Minibinder variants against a sensory transduction regulator from Oribacterium

The starting design was a helical minibinder of 65 residues that laid its second, third and fourth helices against a bacterial sensory transduction regulator from Oribacterium sp. oral taxon 078. All structures and effects described here were computed, with each effect judged from a modelled interface rather than measured.

Target sequence, possibly a single domain of the protein: MRKIEESLREFFEHEHWSYDYYEEKGYFRSGVDLENILGNVNLYIIVGETDYQVYSVLNLKVEPDRFAAVSEFITRANYGLRNGNFELDYADGEVRYKVYITSEFGDIPENIVRDSIYTGIYMIERYGRALLRLILIGGDPAAYIQSIENPEGNHLDFG

Starting design: MKYTKEQTSEIFEALKDYAKEDPEKFKAFLLTPEGLEILDSMLEAFIKLMGEEKYQEFVKFIRSQ

Computed backbone of the complex, before any changes:
Amino acid sequence: MRKIEESLREFFEHEHWSYDYYEEKGYFRSGVDLENILGNVNLYIIVGETDYQVYSVLNLKVEPDRFAAVSEFITRANYGLRNGNFELDYADGEVRYKVYITSEFGDIPENIVRDSIYTGIYMIERYGRALLRLILIGGDPAAYIQSIENPEGNHLDFG
Amino acid sequence: MKYTKEQTSEIFEALKDYAKEDPEKFKAFLLTPEGLEILDSMLEAFIKLMGEEKYQEFVKFIRSQ
Repeated sequence: MRKIEESLREFFEHEHWSYDYYEEKGYFRSGVDLENILGNVNLYIIVGETDYQVYSVLNLKVEPDRFAAVSEFITRANYGLRNGNFELDYADGEVRYKVYITSEFGDIPENIVRDSIYTGIYMIERYGRALLRLILIGGDPAAYIQSIENPEGNHLDFG
Repeated sequence: MKYTKEQTSEIFEALKDYAKEDPEKFKAFLLTPEGLEILDSMLEAFIKLMGEEKYQEFVKFIRSQ
């Protein structure tokens, strides 16, 4: 068993998350119910020898008439991020957040594994409501982003 | 939850009637703060009370506007 694979199994077991591992293709599949209008976030973790990728996938596909608007939305959301990014697949409308982790020897500290998996979930929670609205009914991507990133002086309680 | 299962069904029928009666005004309404709040409450109600099939029906209706 690869060291990264062991570290990821330990994460899932420590958090008591259900998961599947597909040994032939080398990836984990799991999910998180956000218990809000975003529903379930699908998780895929692609395991390499000394690296892995965490995909957090939005549970609603974009139709082609919204591709340009969603592209603008995620371009604005991605600008300046230190850790991961949103992607839109023009082939099928999938939106996902990707985090990439690499290590010289495949040893990844527990806190890095945890952060890599939770980052995409938090990003979907932060941007996902506005993204869902944009997908469903349209609107102005710049205005949606501004309301998320520059709320008017009030601190929001994020539970 | 803001709506009961019965209220959710009644509101959905009312939204369908509104969309049929004045499509342009309905589209504009959905982008108002009031419309966005109703959209969020209905999505939550469909996810939690109505099941996947009915949720997809509501999503399809909204997307068709």

The binder's Leu30, Leu31 and Leu39 gathered around the target's Ile137. On the binder's third helix, Leu36 lay along target Arg133, Asp40 formed salt bridges with target Arg129 and Arg133, Leu43 bridged target Ile37 and Leu136, and Ile47 touched Ile37. On its fourth helix, Ile62 and Arg63 met target Leu136, and Arg63 also reached the target loop containing Leu60, Lys61 and Glu63. Each variant was made from the incumbent, the best design up to that point, and compared with it.

Arginine in place of Leu36, with methionine in place of Leu39, was predicted to be harmful. The leucines had rested against the target's Arg133 and Ile137 respectively, and the variant could not be placed reliably. A positive charge beside Arg133 may have been repelled.

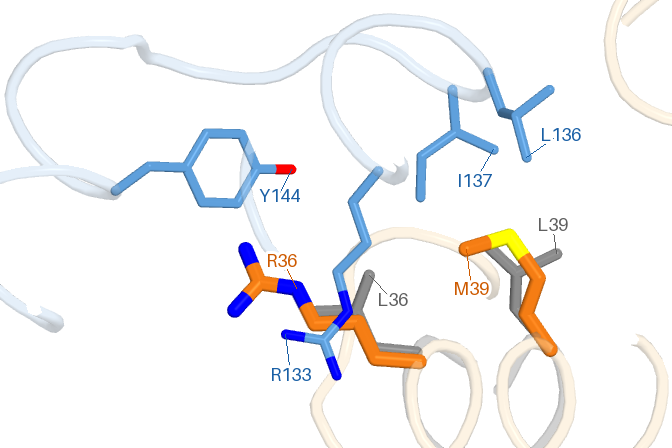
Arginine replacing Leu36 and methionine replacing Leu39 near target Arg133 and Ile137, with old side chains gray, new ones orange and target residues blue. Only one of the repeated predictions is pictured each time, with dashes for its possible hydrogen bonds; the text counts only contacts that most of the models share.

Valine in place of Ile47 and glutamine in place of Arg63 were together predicted to be harmful. Binder Ile47 had touched target Ile37, while Arg63 had lain against target Leu60 and Leu136, hydrogen-bonded to the Lys61 backbone and paired with Glu63. Both replacements were shorter, but with the variant's position uncertain, the cause stayed open.

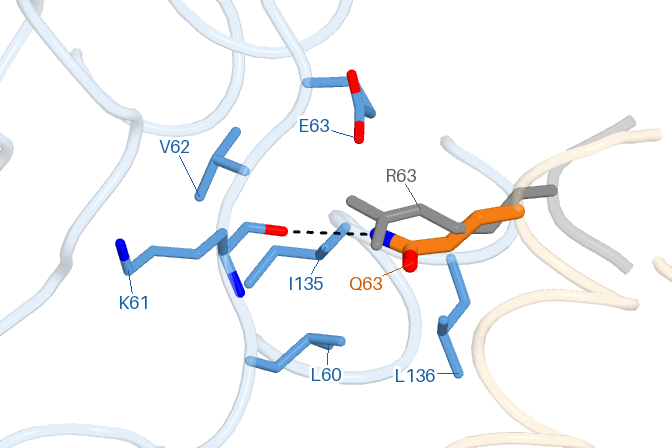
Glutamine replacing Arg63 beside target Leu60, Lys61, Glu63 and Leu136.

Histidine in place of Leu31, leucine in place of Ile62 and methionine in place of Arg63 were predicted to be very helpful, and this variant became the incumbent. His31 kept the contact with target Ile137 and added a hydrogen bond to its backbone. Leu62 and Met63 both lay against target Leu136, now joined by the binder's Val59, while the arginine's loop contacts, salt bridge included, disappeared. A more hydrophobic cover for Leu136 and the new hydrogen bond were both plausible reasons, though no single mutation could be credited.

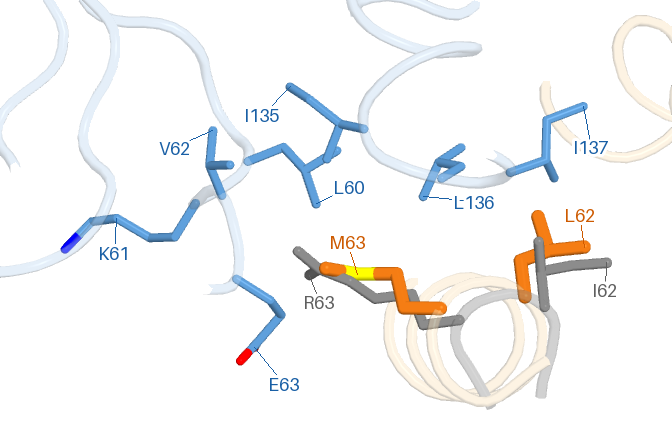
Methionine replacing Arg63 and leucine replacing Ile62 near target Leu60, Glu63 and Leu136.

Putting lysine in place of each of Asp40, Glu44 and Leu62 was predicted to be very harmful. No dependable binding position emerged. Binder Glu44 had only grazed target Ile37, but the other mutations put positive charge where Asp40 had paired with target Arg129 and Arg133 and where Leu62 had covered Leu136. Either could have been costly.

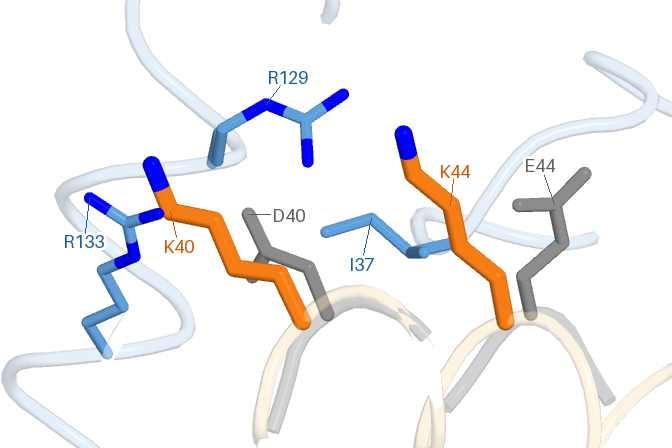
Lysines replacing Asp40 and Glu44 near target Ile37, Arg129 and Arg133, with the variant overlaid on the earlier design's pose.

A variant with phenylalanine in place of both Leu30 and Leu43, and glutamate in place of Leu36, was predicted to be strongly harmful. These leucines had contacted the target's Ile137, Ile37, Leu136 and Arg133, and the model no longer settled on an arrangement. Glutamate might in principle have paired with Arg133, but a rigid ring at binder position 43 may have crowded Ile37 and Leu136.

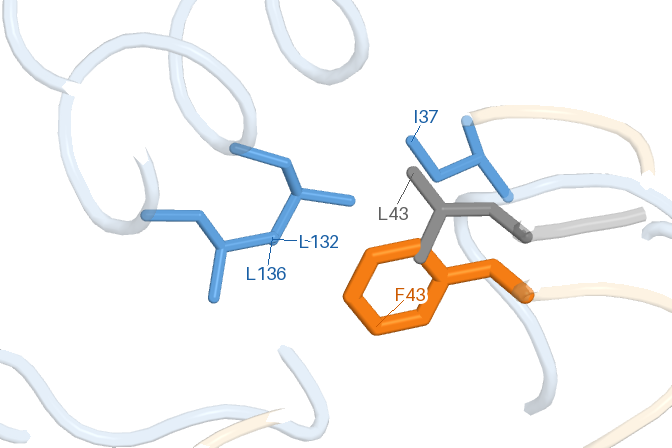
Phenylalanine replacing Leu43 among target Ile37, Leu132 and Leu136.

Histidine in place of Leu43, combined with arginine in place of Glu44, was predicted to be highly harmful. The binder's placement became unreliable. Since Glu44 had hardly touched the target, the likelier cause was the exchange of a leucine for a polar ring between the target's hydrophobic Ile37 and Leu136.

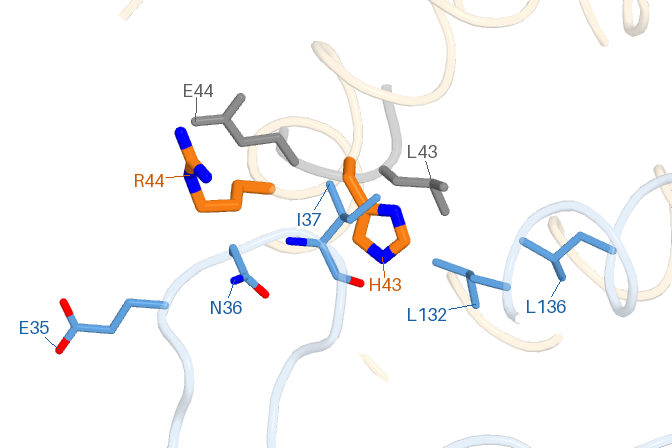
Histidine replacing Leu43 and arginine replacing Glu44 near target Asn36, Ile37 and Leu136, overlaid on the earlier design's pose.

With glutamate in place of His31, leucine in place of Val59 and alanine in place of Met63, the variant was predicted to be very harmful. It had no well-defined fit. Glutamate would ordinarily be unable to donate a hydrogen bond to the backbone of target Ile137, as histidine may have done, and the other two mutations reshaped the cluster over target Leu136.

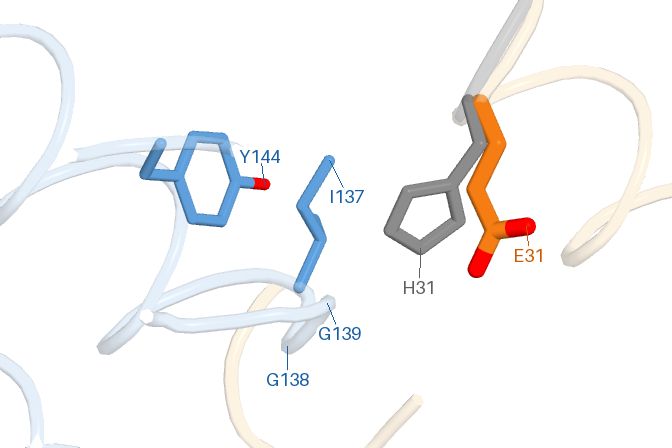
Glutamate replacing His31 near target Ile137, Gly138 and Gly139, overlaid on the earlier design's pose.

Asparagine in place of His31 and valine in place of Leu36 were predicted to be severely harmful as a pair. The complex could not be modelled with confidence. Asparagine can donate hydrogen bonds but may have fallen short of target Ile137. Valine offered less surface to target Arg133 and is also less comfortable in a helix than leucine.

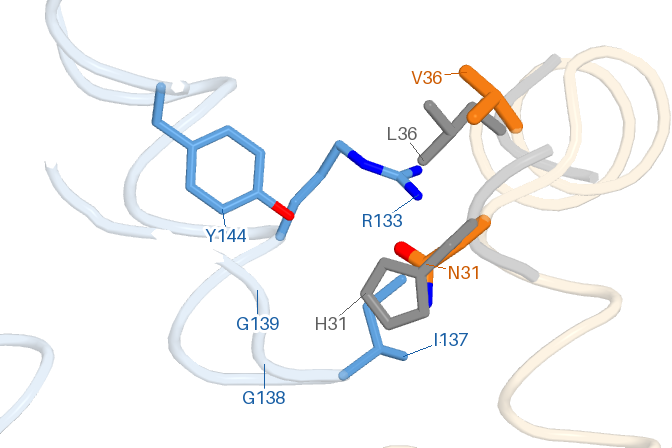
Asparagine replacing His31 and valine replacing Leu36 near target Arg133 and Ile137.

Tyrosine in place of Leu62, with arginine in place of Met63, was predicted to be harmful. Tyr62 reached both Leu136 and Ile137 on the target. The restored arginine regained its contacts with target Leu60, the Lys61 backbone and Glu63, but did not touch Leu136 as methionine had. Elsewhere, binder Asp40 met target Ile37 and binder Lys48 lay against target Glu35 and hydrogen-bonded to its backbone, while binder Leu39 left Ile137. The added polar bonds perhaps failed to repay the disturbed hydrophobic packing.

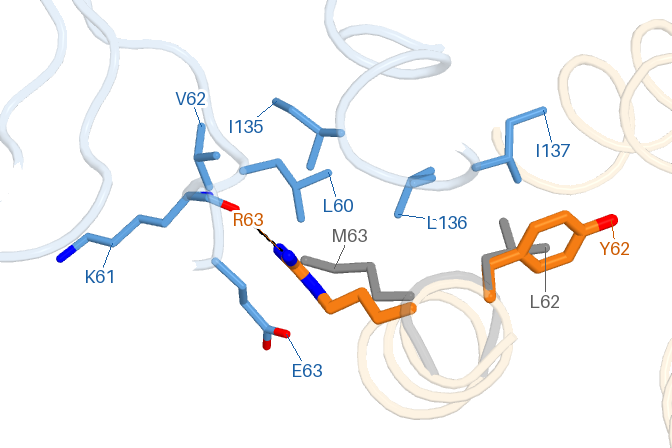
Arginine replacing Met63 and tyrosine replacing Leu62 near target Lys61, Glu63, Leu136 and Ile137.

Asparagine in place of Asp40, glutamine in place of Glu44 and alanine in place of Tyr55 were predicted to be very harmful, leaving the binder without a trustworthy position. Glu44 and Tyr55 had merely brushed target Ile37. Asparagine kept the shape of aspartate without its charge, which pointed to the salt bridges with target Arg129 and Arg133, although losing the large tyrosine could also have loosened the binder's fold.

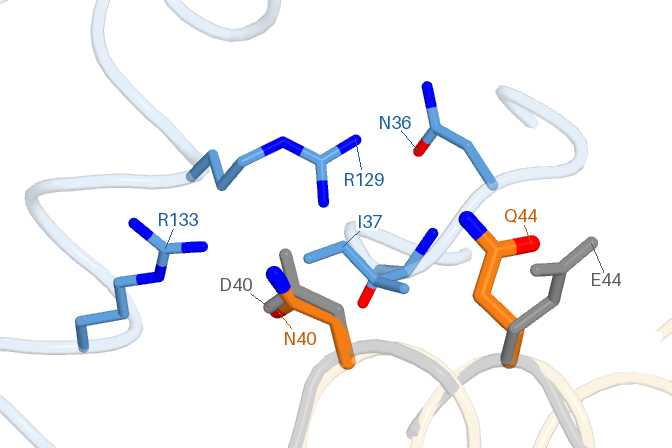
Asparagine replacing Asp40 and glutamine replacing Glu44 near target Ile37, Arg129 and Arg133, overlaid on the earlier design's pose.

Glutamine in place of both Leu36 and Asp40, along with tyrosine in place of Lys48, was predicted to be strongly harmful. No convincing complex resulted. Binder Lys48 had been only at the fringe of target Glu35, whereas the glutamines replaced both partners of target Arg133 and removed the charge facing Arg129, probably the greater loss.

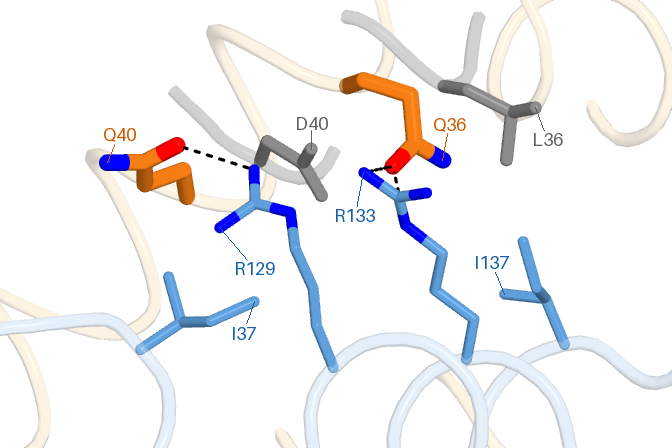
Glutamines replacing Asp40 and Leu36 near target Arg129 and Arg133.

For phenylalanine in place of Leu30 and glutamine in place of Leu36, the effect was predicted to be harmful. Phe30 still rested on target Ile137, Gln36 stayed against target Arg133 and added a hydrogen bond to it, and binder Val59 gained target Leu60. These contacts did not explain the decline. They did show that Phe30 and Gln36 were compatible with a defined complex, shifting suspicion to their companion mutations in earlier variants.

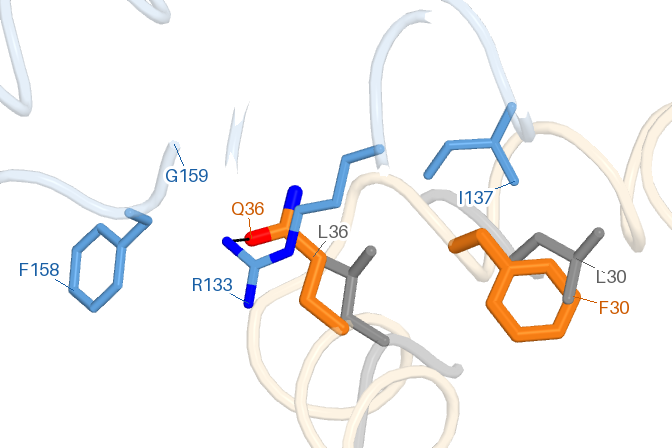
Glutamine replacing Leu36 and phenylalanine replacing Leu30 near target Arg133, Ile137 and Phe158.

The combination of arginine in place of Asp40 and phenylalanine in place of Leu43 was predicted to be very harmful. How it would sit was unresolved. Arginine would have faced the like charges of target Arg129 and Arg133, and phenylalanine again brought bulk to the spot between target Ile37 and Leu136.

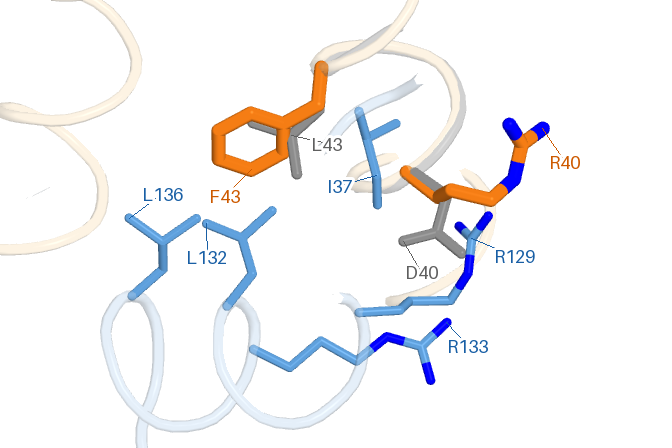
Arginine replacing Asp40 and phenylalanine replacing Leu43 near target Ile37, Arg129, Arg133 and Leu136, overlaid on the earlier design's pose.

Isoleucine in place of Ala14, together with alanine in place of Met63, was predicted to be highly harmful. The variant found no reliable seat on the target. Alanine probably could not reach target Leu136 as methionine had. Ala14, on the binder's first helix, had no lasting target contact, but a larger residue there might have disturbed the fold.

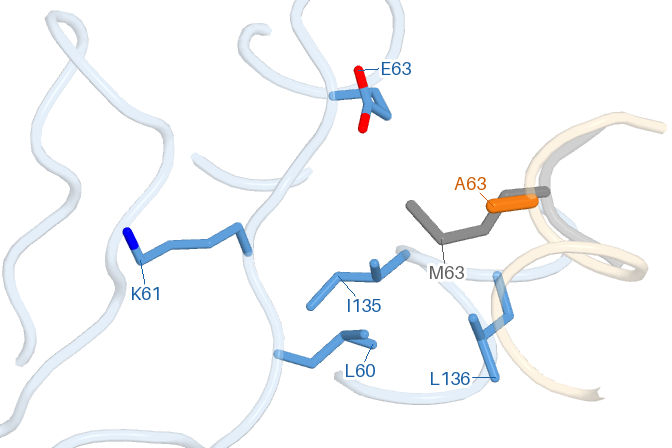
Alanine replacing Met63 near target Leu60, Glu63 and Leu136.

Leucine in place of Asp40, valine in place of Leu43 and glutamine in place of Lys48 were predicted to be severely harmful, and the binding arrangement was again uncertain. Leucine could not pair with the target's Arg129 and Arg133, and valine may have been too short to span Ile37 and Leu136. The lysine's faint contact with target Glu35 seemed a smaller loss.

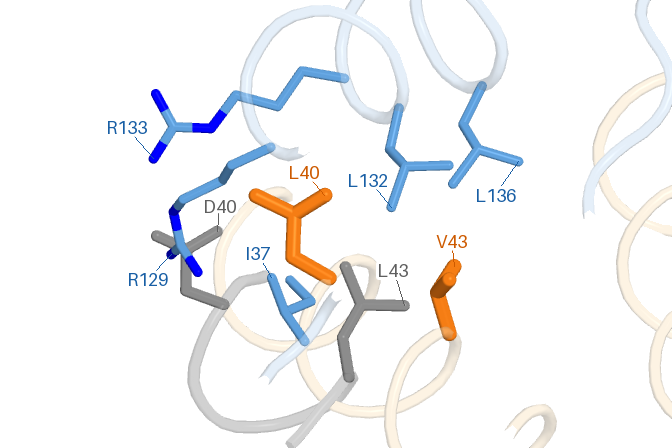
Leucine replacing Asp40 and valine replacing Leu43 near target Ile37, Arg129, Arg133 and Leu136.

Glutamate in place of Asp40, valine in place of Ile47 and arginine in place of Tyr55 were jointly predicted to be harmful. Glu40 preserved the salt bridges to target Arg129 and Arg133 and also touched Ile37. Val47 contacted target Ile37 and Gly39, and Arg55 exchanged the tyrosine's glancing contact with Ile37 for a hydrogen bond to the backbone of target Asn59. The contacts gave no clear reason for the setback. Still, the complex stayed well defined, unlike those with neutral or positive residues at binder position 40, suggesting that negative charge mattered there.

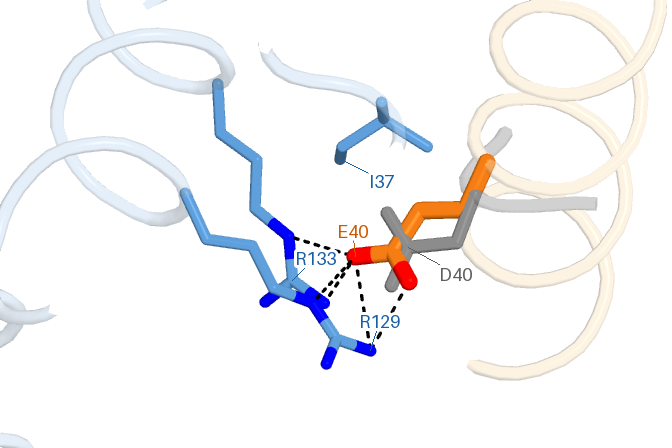
Glutamate replacing Asp40 near target Ile37, Arg129 and Arg133.

Alanine in place of Ser41, paired with leucine in place of Glu44, was predicted to be helpful, and both mutations passed into the new incumbent. Binder position 41 had no persistent target contact before or after. Leu44 settled against target Asn36, where the glutamate had only skimmed Ile37. Leucine may have given this target loop a better surface to rest on, and alanine may have steadied the binder's helix, but their effects were not separated.

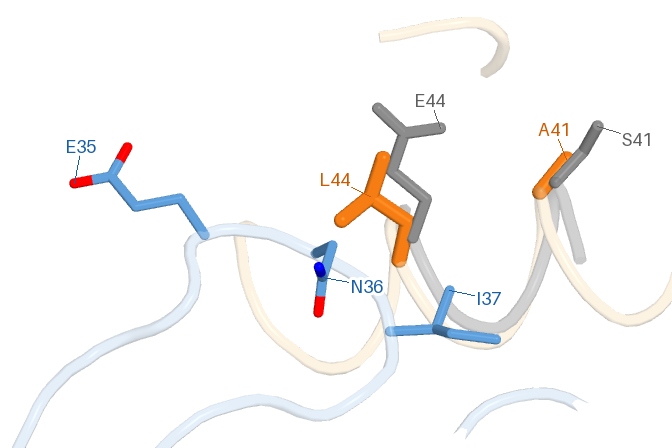
Leucine replacing Glu44 and alanine replacing Ser41 near target Glu35, Asn36 and Ile37.

That variant was the best overall. It carried His31, Ala41, Leu44, Leu62 and Met63, and its confidently modelled interface was predicted to be far better than that of the start. In it, binder Lys48 formed a salt bridge with target Glu35, Asp40 also touched target Ile37, and Val59 and Met63 each contacted target Leu60 as well as Leu136.

Final design: MKYTKEQTSEIFEALKDYAKEDPEKFKAFLHTPEGLEILDAMLLAFIKLMGEEKYQEFVKFLMSQ

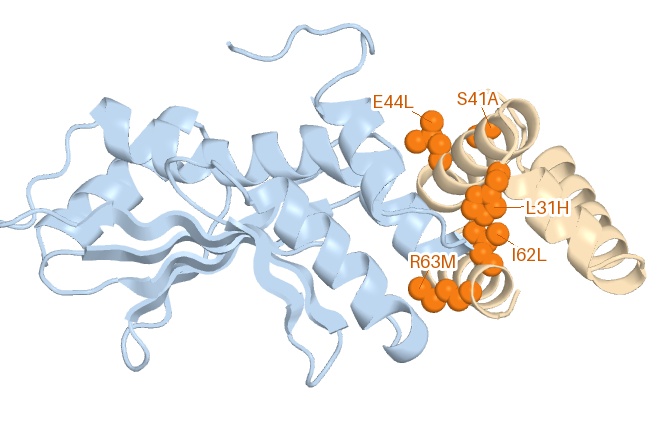
The whole final complex, with the target pale blue, the binder pale orange and side chains that differ from the start shown as orange spheres.

The predictions favored a mostly hydrophobic binder face with a firmly placed negative charge. That charge was Asp40, opposite target Arg129 and Arg133, with Leu36 alongside. Leucine was preferred at binder position 43, between target Ile37 and Leu136, with Leu44 and Ile47 meeting the Asn36 and Ile37 loop. Target Leu136 was best served by the nonpolar Val59, Leu62 and Met63, and target Ile137 by Leu30, Leu39 and a histidine at position 31 that could both pack and hydrogen-bond to the backbone.

The predictions argued against neutral or positive residues at binder position 40, aromatic or shorter ones at 43, alanine at 63, and giving up His31 or Leu36. Extra hydrogen bonds or salt bridges did not by themselves make a better variant. Because every mutation was tried in company, these preferences remained inferences from combinations.